A glycine, with no side chain to cover its backbone, lies in a loop just beyond a helix on the surface of ribose 1,5-bisphosphate phosphokinase PhnN from Actinomycetes. This patch is the target of a 74-residue minibinder. All structures and effects on binding described here are computed predictions, not measurements.

Target sequence: MTSPPEPESTGTDRAPSHRVGPGTFVAVVGGSGVGKDSVLGYARDRAAGVAFVQRVITRSPGTGEDSQHLTGAQFAAVADSGGFASTWQAHGLSYGLPISVDAVIRGGGIAIANVSRTVLGGLAARYEHLRVVRVSVSPDVRRVRLAARGREAEHDIAARLDRADPAPDTSADLEIVNNGTIAEAGELLLDFLRELRRQVGTD

Starting binder: MSEKELKIAALYAIYGLNLEEIAKNMGVNLSDFEEFMKKYGEEYKKKAAEAKNQEEIEKLADEFAEFLKEFLKR

A model of the two together, with the target as the first chain:
């Protein structure tokens, strides 16, 4: 994990505590197999005025994934230079939010990304305005979706389901139960983003 | 942009990351930046892909950051 940037001096005797704003970062969280990327993709195709952040990942983008690739060494070089707003590791891979997210937020905009719940604390400390969207599904639906994606053995699916959704305790500004179609879940996210845009735009 | 911010932008550029994001971060027109990258950036992207160590990458990034600085004066 990279350290948060130091506060900028404002020319006073004391450097004020400074979070990036006035825009809003929208963190989308949820366990594996809940359809976060599909819900985000649905909204990305239909939302105006929202920056859908392309995460940087140390693997090549998968089908339907809106991400960018760096090798592990390249990722480390960018991280050491301060080029990520946030980083985390999962499944043997490194993930990063480009530092350009801060520019969106400074401009008063809305940025949204699929992130690990492990970085929510750091994001809350970094951004003046953070909203959390949790995507979940029932265990039965999750099992079916994981099996369809990976053609995994039944034992492997059960083990993944036994590792409870890591976000059930997370306070969320919006909860999306994605048991139905991606369109149903996606419209809930769109409504949330449109409302957030109205609030930011009246400021 | 600070020298640190220019170096970060240079790293993104020579590693071939999304040009639209880089242009937004620098506050420049995407078409102008794409033209700039076509003219000046391809050689650096190739050198960065071939670099053997961090020292070589840092040197390339510093050099390209100077190109970015001149571009921003336009």
């Amino acid at each position: 994990m990279t350290s948060p940037p130091e506060p900028e001096s404002t020319g006073t005797d004391r450097a004020p505590s400074h979070r990036v704003g006035p825009g809003t970062f929208v963190a989308v969280v949820g366990g594996s197999g809940v359809g976060k990327d599909s819900v985000l993709g649905y909204a990305r195709d239909r939302a105006a005025g929202v920056a859908f952040v392309q995460r940087v990942i140390t693997r090549s983008p998968g089908t339907g994934e809106d991400s960018q690739h760096l090798t592990g060494a390249q990722f480390a070089a960018v991280a050491d230079s301060g080029g990520f707003a946030s980083t985390w590791q999962a499944h043997g891979l490194s993930y990063g939010l480009p530092i350009s997210v801060d520019a969106v937020i400074r401009g008063g905009g809305i940025a949204i990304a699929n992130v690990s719940r492990t970085v929510l604390g750091g994001l809350a400390a970094r951004y003046e305005h953070l909203r959390v969207v949790r995507v979940s599904v029932s265990p039965d639906v999750r099992r079916v979706r994981l099996a369809a994606r990976g053609r995994e053995a039944e034992h492997d699916i059960a083990a993944r389901l036994d590792r409870a959704d890591p976000a059930p305790d997370t306070s969320a500004d919006l909860e999306i139960v994605n048991n139905g179609t991606i369109a149903e879940a996606g419209e809930l996210l769109l409504d949330f983003l449109r409302e957030l845009r109205r609030q930011v735009g009246t400021d | 942009m600070s020298e640190k911010e220019l170096k970060i932008a240079a790293l993104y550029a020579i590693y071939g990351l999304n040009l639209e994001e880089i242009a937004k971060n620098m506050g420049v027109n995407l078409s102008d930046f794409e033209e700039f990258m076509k003219k000046y950036g391809e050689e650096y992207k190739k050198k960065a892909a071939e670099a053997k160590n961090q020292e070589e990458i840092e040197k390339l990034a510093d050099e390209f950051a100077e190109f970015l600085k001149e571009f921003l004066k336009r």

That glycine, G83, hydrogen-bonds to Y12 in the binder's first helix. Each mutant is compared with the working design, the best so far, which is initially the starting binder.

The first mutant combines I8→F and E21→D. Binder I8, in helix 1, rests against target S81, G82 and G83, while E21, in helix 2, hydrogen-bonds to target Q68. Predicted binding is much weaker, and no reliable pose emerges. A rigid ring may fit the loop poorly, or the shorter aspartate may fall short of its partner.

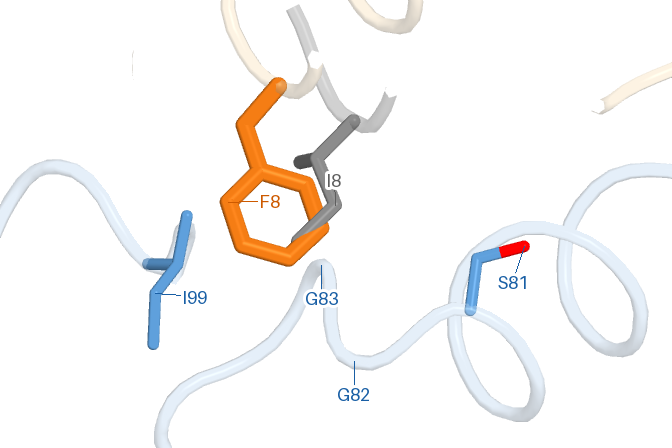
I8→F, with the old side chain gray, the new one orange, and target S81, G82, G83 and I99 blue. Dashes in these pictures mark polar contacts in a single prediction; the description keeps to bonds found in a majority of the models.

Y44→F in helix 3 and N53→T in the following loop alter residues with no persistent target contact. The modelled interface improves greatly, and both changes are kept. T53 only grazes target A73, but binder L11 now meets target A77 and binder Q54 meets A76, while some other contacts lapse. The benefit may be indirect, through a shift in how the binder sits.

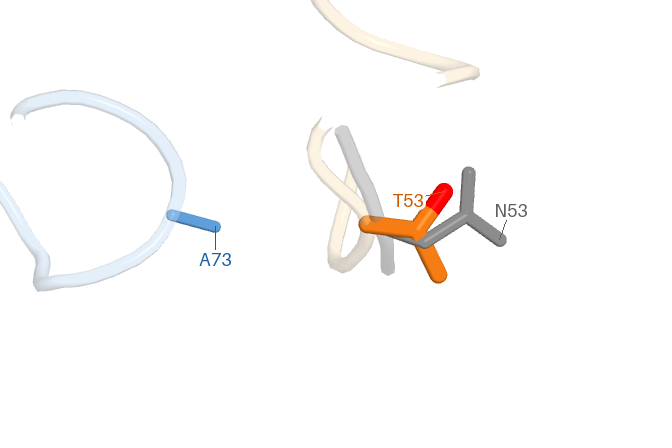
N53→T beside target A73, with the old binder overlaid on the new pose.

I8→F is next paired with Y12→F. I8 lies along the glycine loop, and Y12 touches target V78 and P98 besides bonding to G83. Computed binding goes down. F8 contacts target G82, G83 and I99, while F12 contacts V78, G83, F84 and P98 but cannot make the hydroxyl's hydrogen bond. Either that loss or the bulk at position 8 could be responsible.

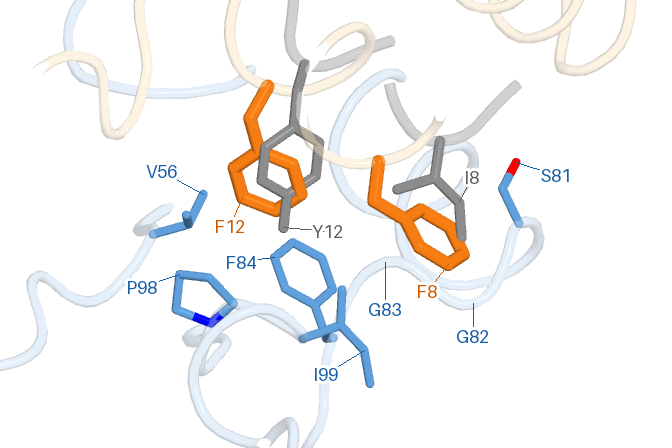
Y12→F and I8→F among target V56, S81 to F84, P98 and I99.

L30→P replaces a helix 3 residue that has no lasting contact with the target. Predicted affinity increases, so the proline joins the working design. It makes no steady contact either, leaving the gain unexplained by the interface, although proline's restricted backbone can suit the beginning of a helix.

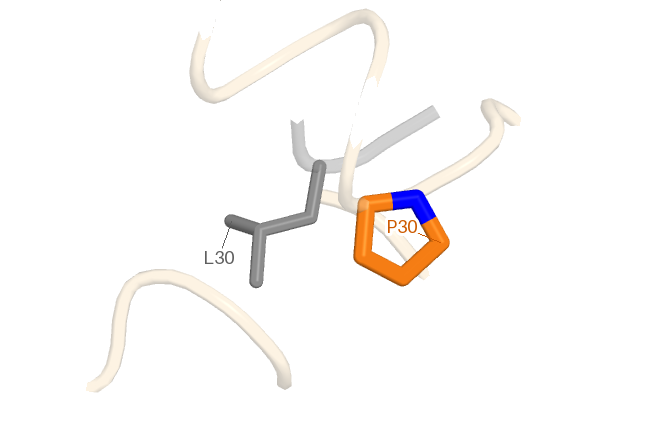
L30→P, with no target residue near enough to show.

K4→L and Q54→S are tried together. Binder K4, in helix 1, brushes target S81 and G82; binder Q54, in helix 4, lies against A76 and A77 and hydrogen-bonds to D80. The pair is predicted to destabilize the complex severely, and the binder's placement becomes uncertain. Serine is probably too short to replace glutamine's contacts, though the leucine may also contribute.

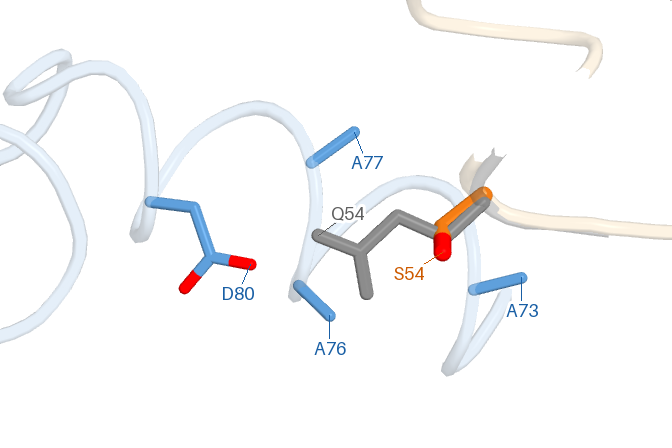
Binder Q54→S near target A73, A76, A77 and D80.

Y15→R changes a helix 1 residue that leans on target L70 and Q74. The modelled interface deteriorates sharply, with no dependable pose. This single change suggests that the surface around L70 needs a nonpolar partner, a role that a flexible, charged arginine fills poorly.

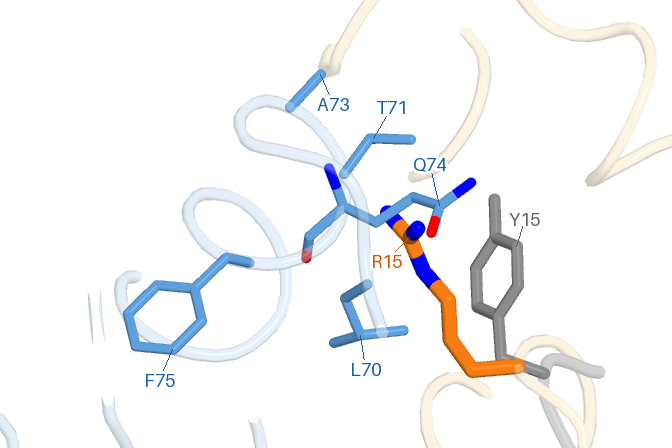
Y15→R overlaid on the earlier pose, near target L70, T71, A73, Q74 and F75.

Another mutant carries L17→Q and E21→N. L17, in a binder loop, touches target Q68 and L70, and E21 by now hydrogen-bonds to target S100. Predicted affinity decreases. Q17 only skims target Q54 and S67 to H69, N21 has no steady partner, and binder Y15 loses L70. Uncovering that leucine is a plausible cost, as is losing the bond to S100.

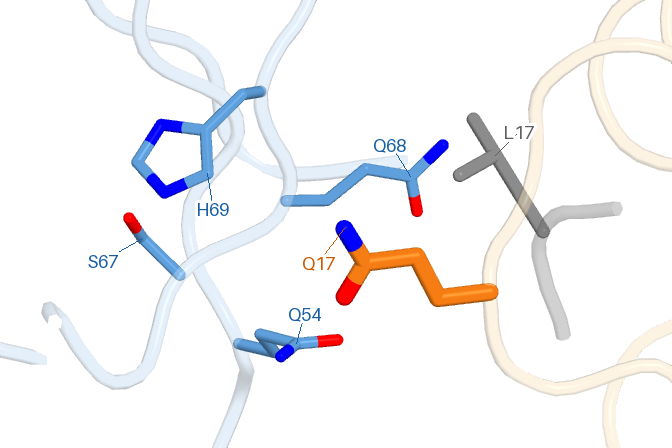
L17→Q near target Q54, S67, Q68 and H69, with the old binder overlaid on the new pose.

K4→Q accompanies Y12→W, replacing the lysine at the edge of the glycine loop and the tyrosine bonded to target G83. Computed binding goes down steeply. Q4 gains a hydrogen bond to the backbone of target S81, while W12 touches V56, V78 and F84 but gives up G83 and P98. The larger indole may be unable to sit where a single ring does.

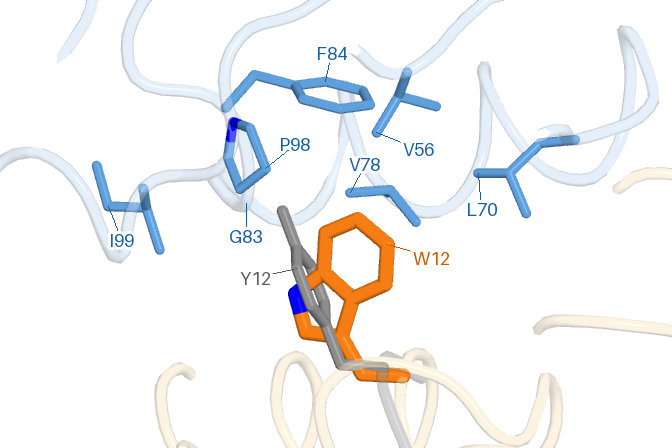
Y12→W among target V56, L70, V78, G83, F84, P98 and I99.

Y15→L and L17→F alter two residues that share target L70, the first also touching Q74 and the second Q68. Predicted binding is stronger, and both changes are carried forward. L15 preserves the tyrosine's contacts, F17 additionally reaches target V56 and P98, and the backbone of binder A48 gains a hydrogen bond to Q74. Moving the aromatic ring to position 17 probably covers this hydrophobic patch more fully.

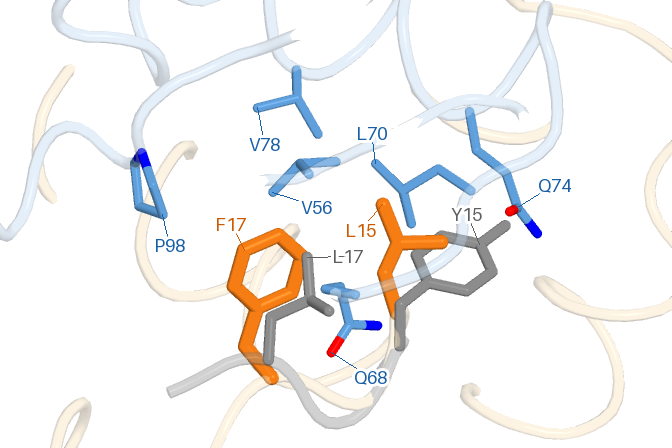
L17→F and Y15→L with target V56, Q68, L70, Q74, V78 and P98.

K7→T and L11→A shorten two helix 1 side chains. K7 makes only glancing contact with target S81, whereas L11 sits on A77. Predicted affinity decreases greatly, and the binder cannot be placed with confidence. Losing the leucine is the likelier cause, since two facing alanines could leave a gap, but the changes are not tested separately.

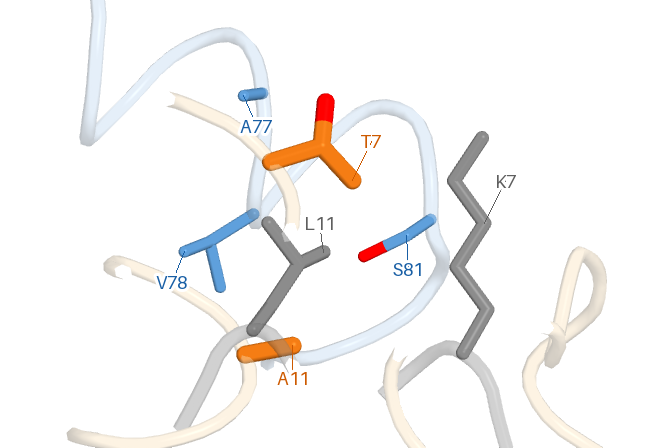
L11→A and K7→T beside target A77, V78 and S81.

I8→T comes with A48→G in helix 3. I8 covers target S81 to G83, and A48 bonds to Q74 through its backbone. Computed binding is about the same, and the working design stands. T8 still touches G83 and adds hydrogen bonds to S81, perhaps offsetting its smaller nonpolar surface. G48 retains the Q74 bond, which needs no side chain.

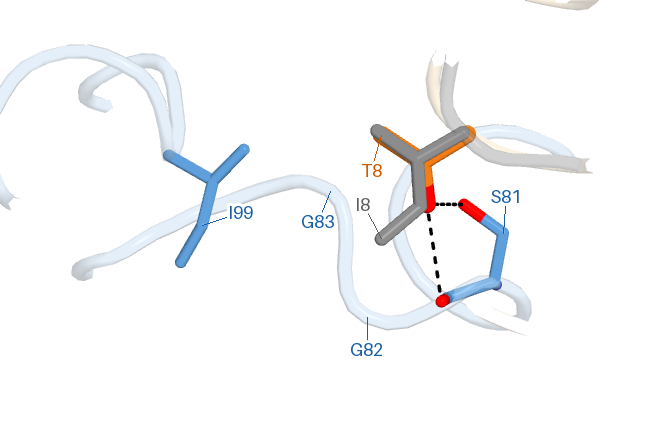
I8→T beside target S81, G82, G83 and I99.

In the mutant with A49→V and Q54→P, the binder's original alanine just reaches target Q74, and its glutamine contacts A76, A77 and D80. The modelled interface holds level, and neither change is adopted. V49 remains peripheral, while P54 loses the D80 hydrogen bond but nestles against A73, A76 and A77. Nonpolar contact apparently can replace that bond, a compensation serine would be less able to offer.

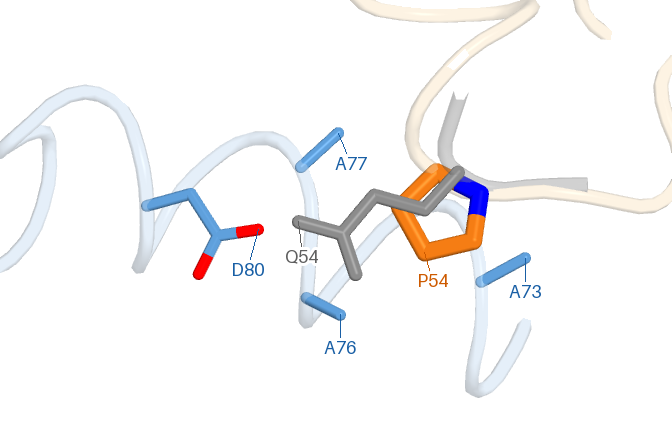
Binder Q54→P near target A73, A76, A77 and D80.

Y12→F is now made alone. In the current working design, Y12 touches target I99 and hydrogen-bonds to the backbones of G83 and I99. Predicted affinity is essentially unchanged, so tyrosine stays. F12 lies against both residues, suggesting that the ring matters more than the hydroxyl. This points to I8→F as the liability in their earlier pairing, although the surrounding design has since changed.

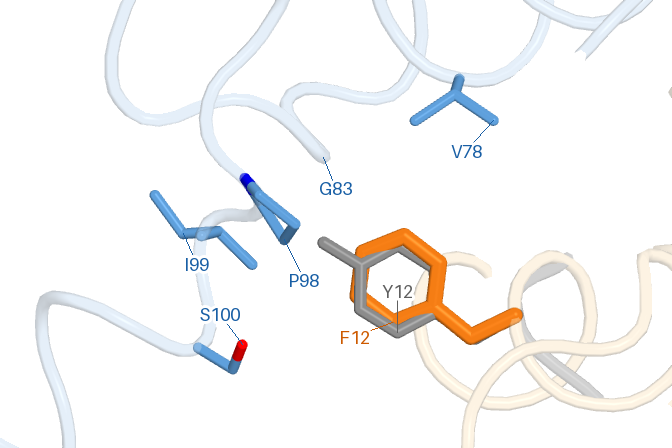
Y12→F among target V78, G83, P98, I99 and S100.

L15→Y restores tyrosine where leucine meets target L70 and Q74, while K38→S alters a helix 3 residue without a steady target partner. Predicted binding is far weaker. Y15 touches the same residues, but the bond from binder A48 to Q74 disappears. Tyrosine, accommodated alongside L17, may crowd the site alongside F17; alternatively, serine may weaken helix 3.

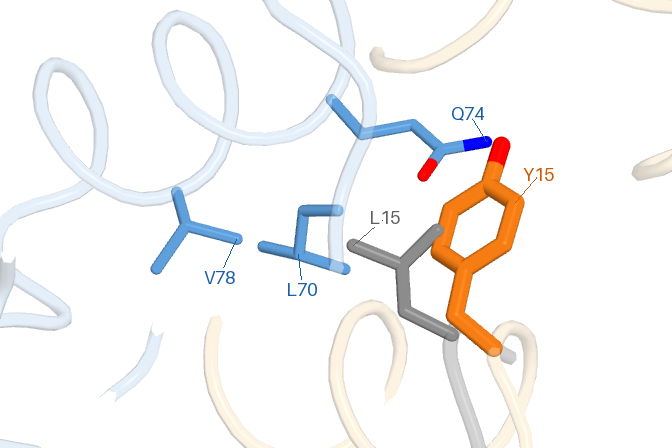
L15→Y beside target L70, Q74 and V78.

E58→W replaces a helix 4 glutamate that touches target A77 and lies near the similarly negative D80. Computed binding hardly moves, and the change is set aside. W58 contacts A77 and D80 and hydrogen-bonds to S81 and the A77 backbone. The contacts do not explain why extra bonds and relief from charge repulsion bring no gain.

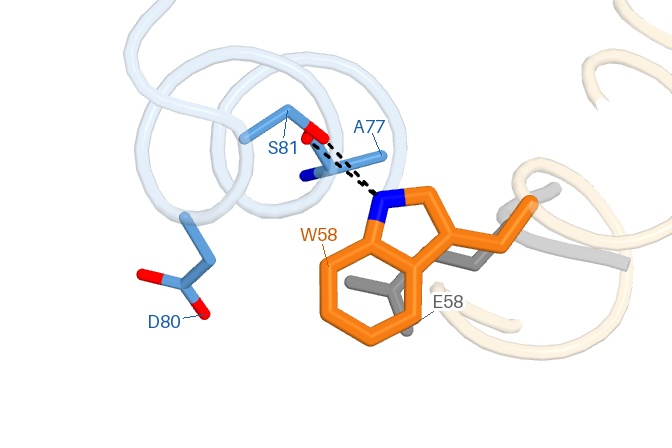
E58→W beside target A77, D80 and S81.

The best design overall carries L30→P, Y44→F, N53→T, Y15→L and L17→F. Its interface is modelled confidently, and its predicted binding is much stronger than that of the starting binder.

Final binder: MSEKELKIAALYAILGFNLEEIAKNMGVNPSDFEEFMKKYGEEFKKKAAEAKTQEEIEKLADEFAEFLKEFLKR

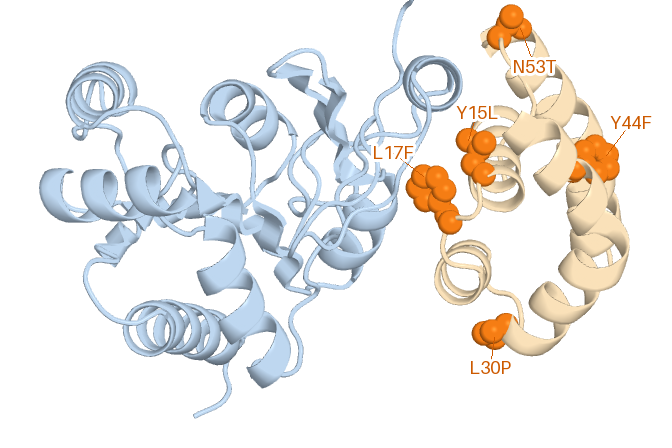
The final complex, with the target pale blue, the binder pale orange and side chains that differ from the start as orange spheres.

For this target, the predictions favor a largely nonpolar binder face with closely matched side-chain sizes. Position 8 suits a compact, branched isoleucine or threonine against the glycine loop, and position 12 a single aromatic ring near target G83 and I99. Leucine at 11 covers target A77, while leucine at 15 and phenylalanine at 17 together cover the patch around V56, L70 and P98. Along the target helix, the binder's position 48 backbone bonds to Q74, and I57 and either glutamine or proline at 54 meet the exposed alanines; position 58 accepts glutamate or tryptophan. The predictions also favor keeping binder P30 and the F44 and T53 pair, despite their scant target contact.

The clearest thing to avoid is arginine at 15. Paired changes also argue, less directly, against phenylalanine at 8, tryptophan at 12, tyrosine at 15 beside F17, glutamine at 17, and trimming position 11 to alanine or 54 to serine.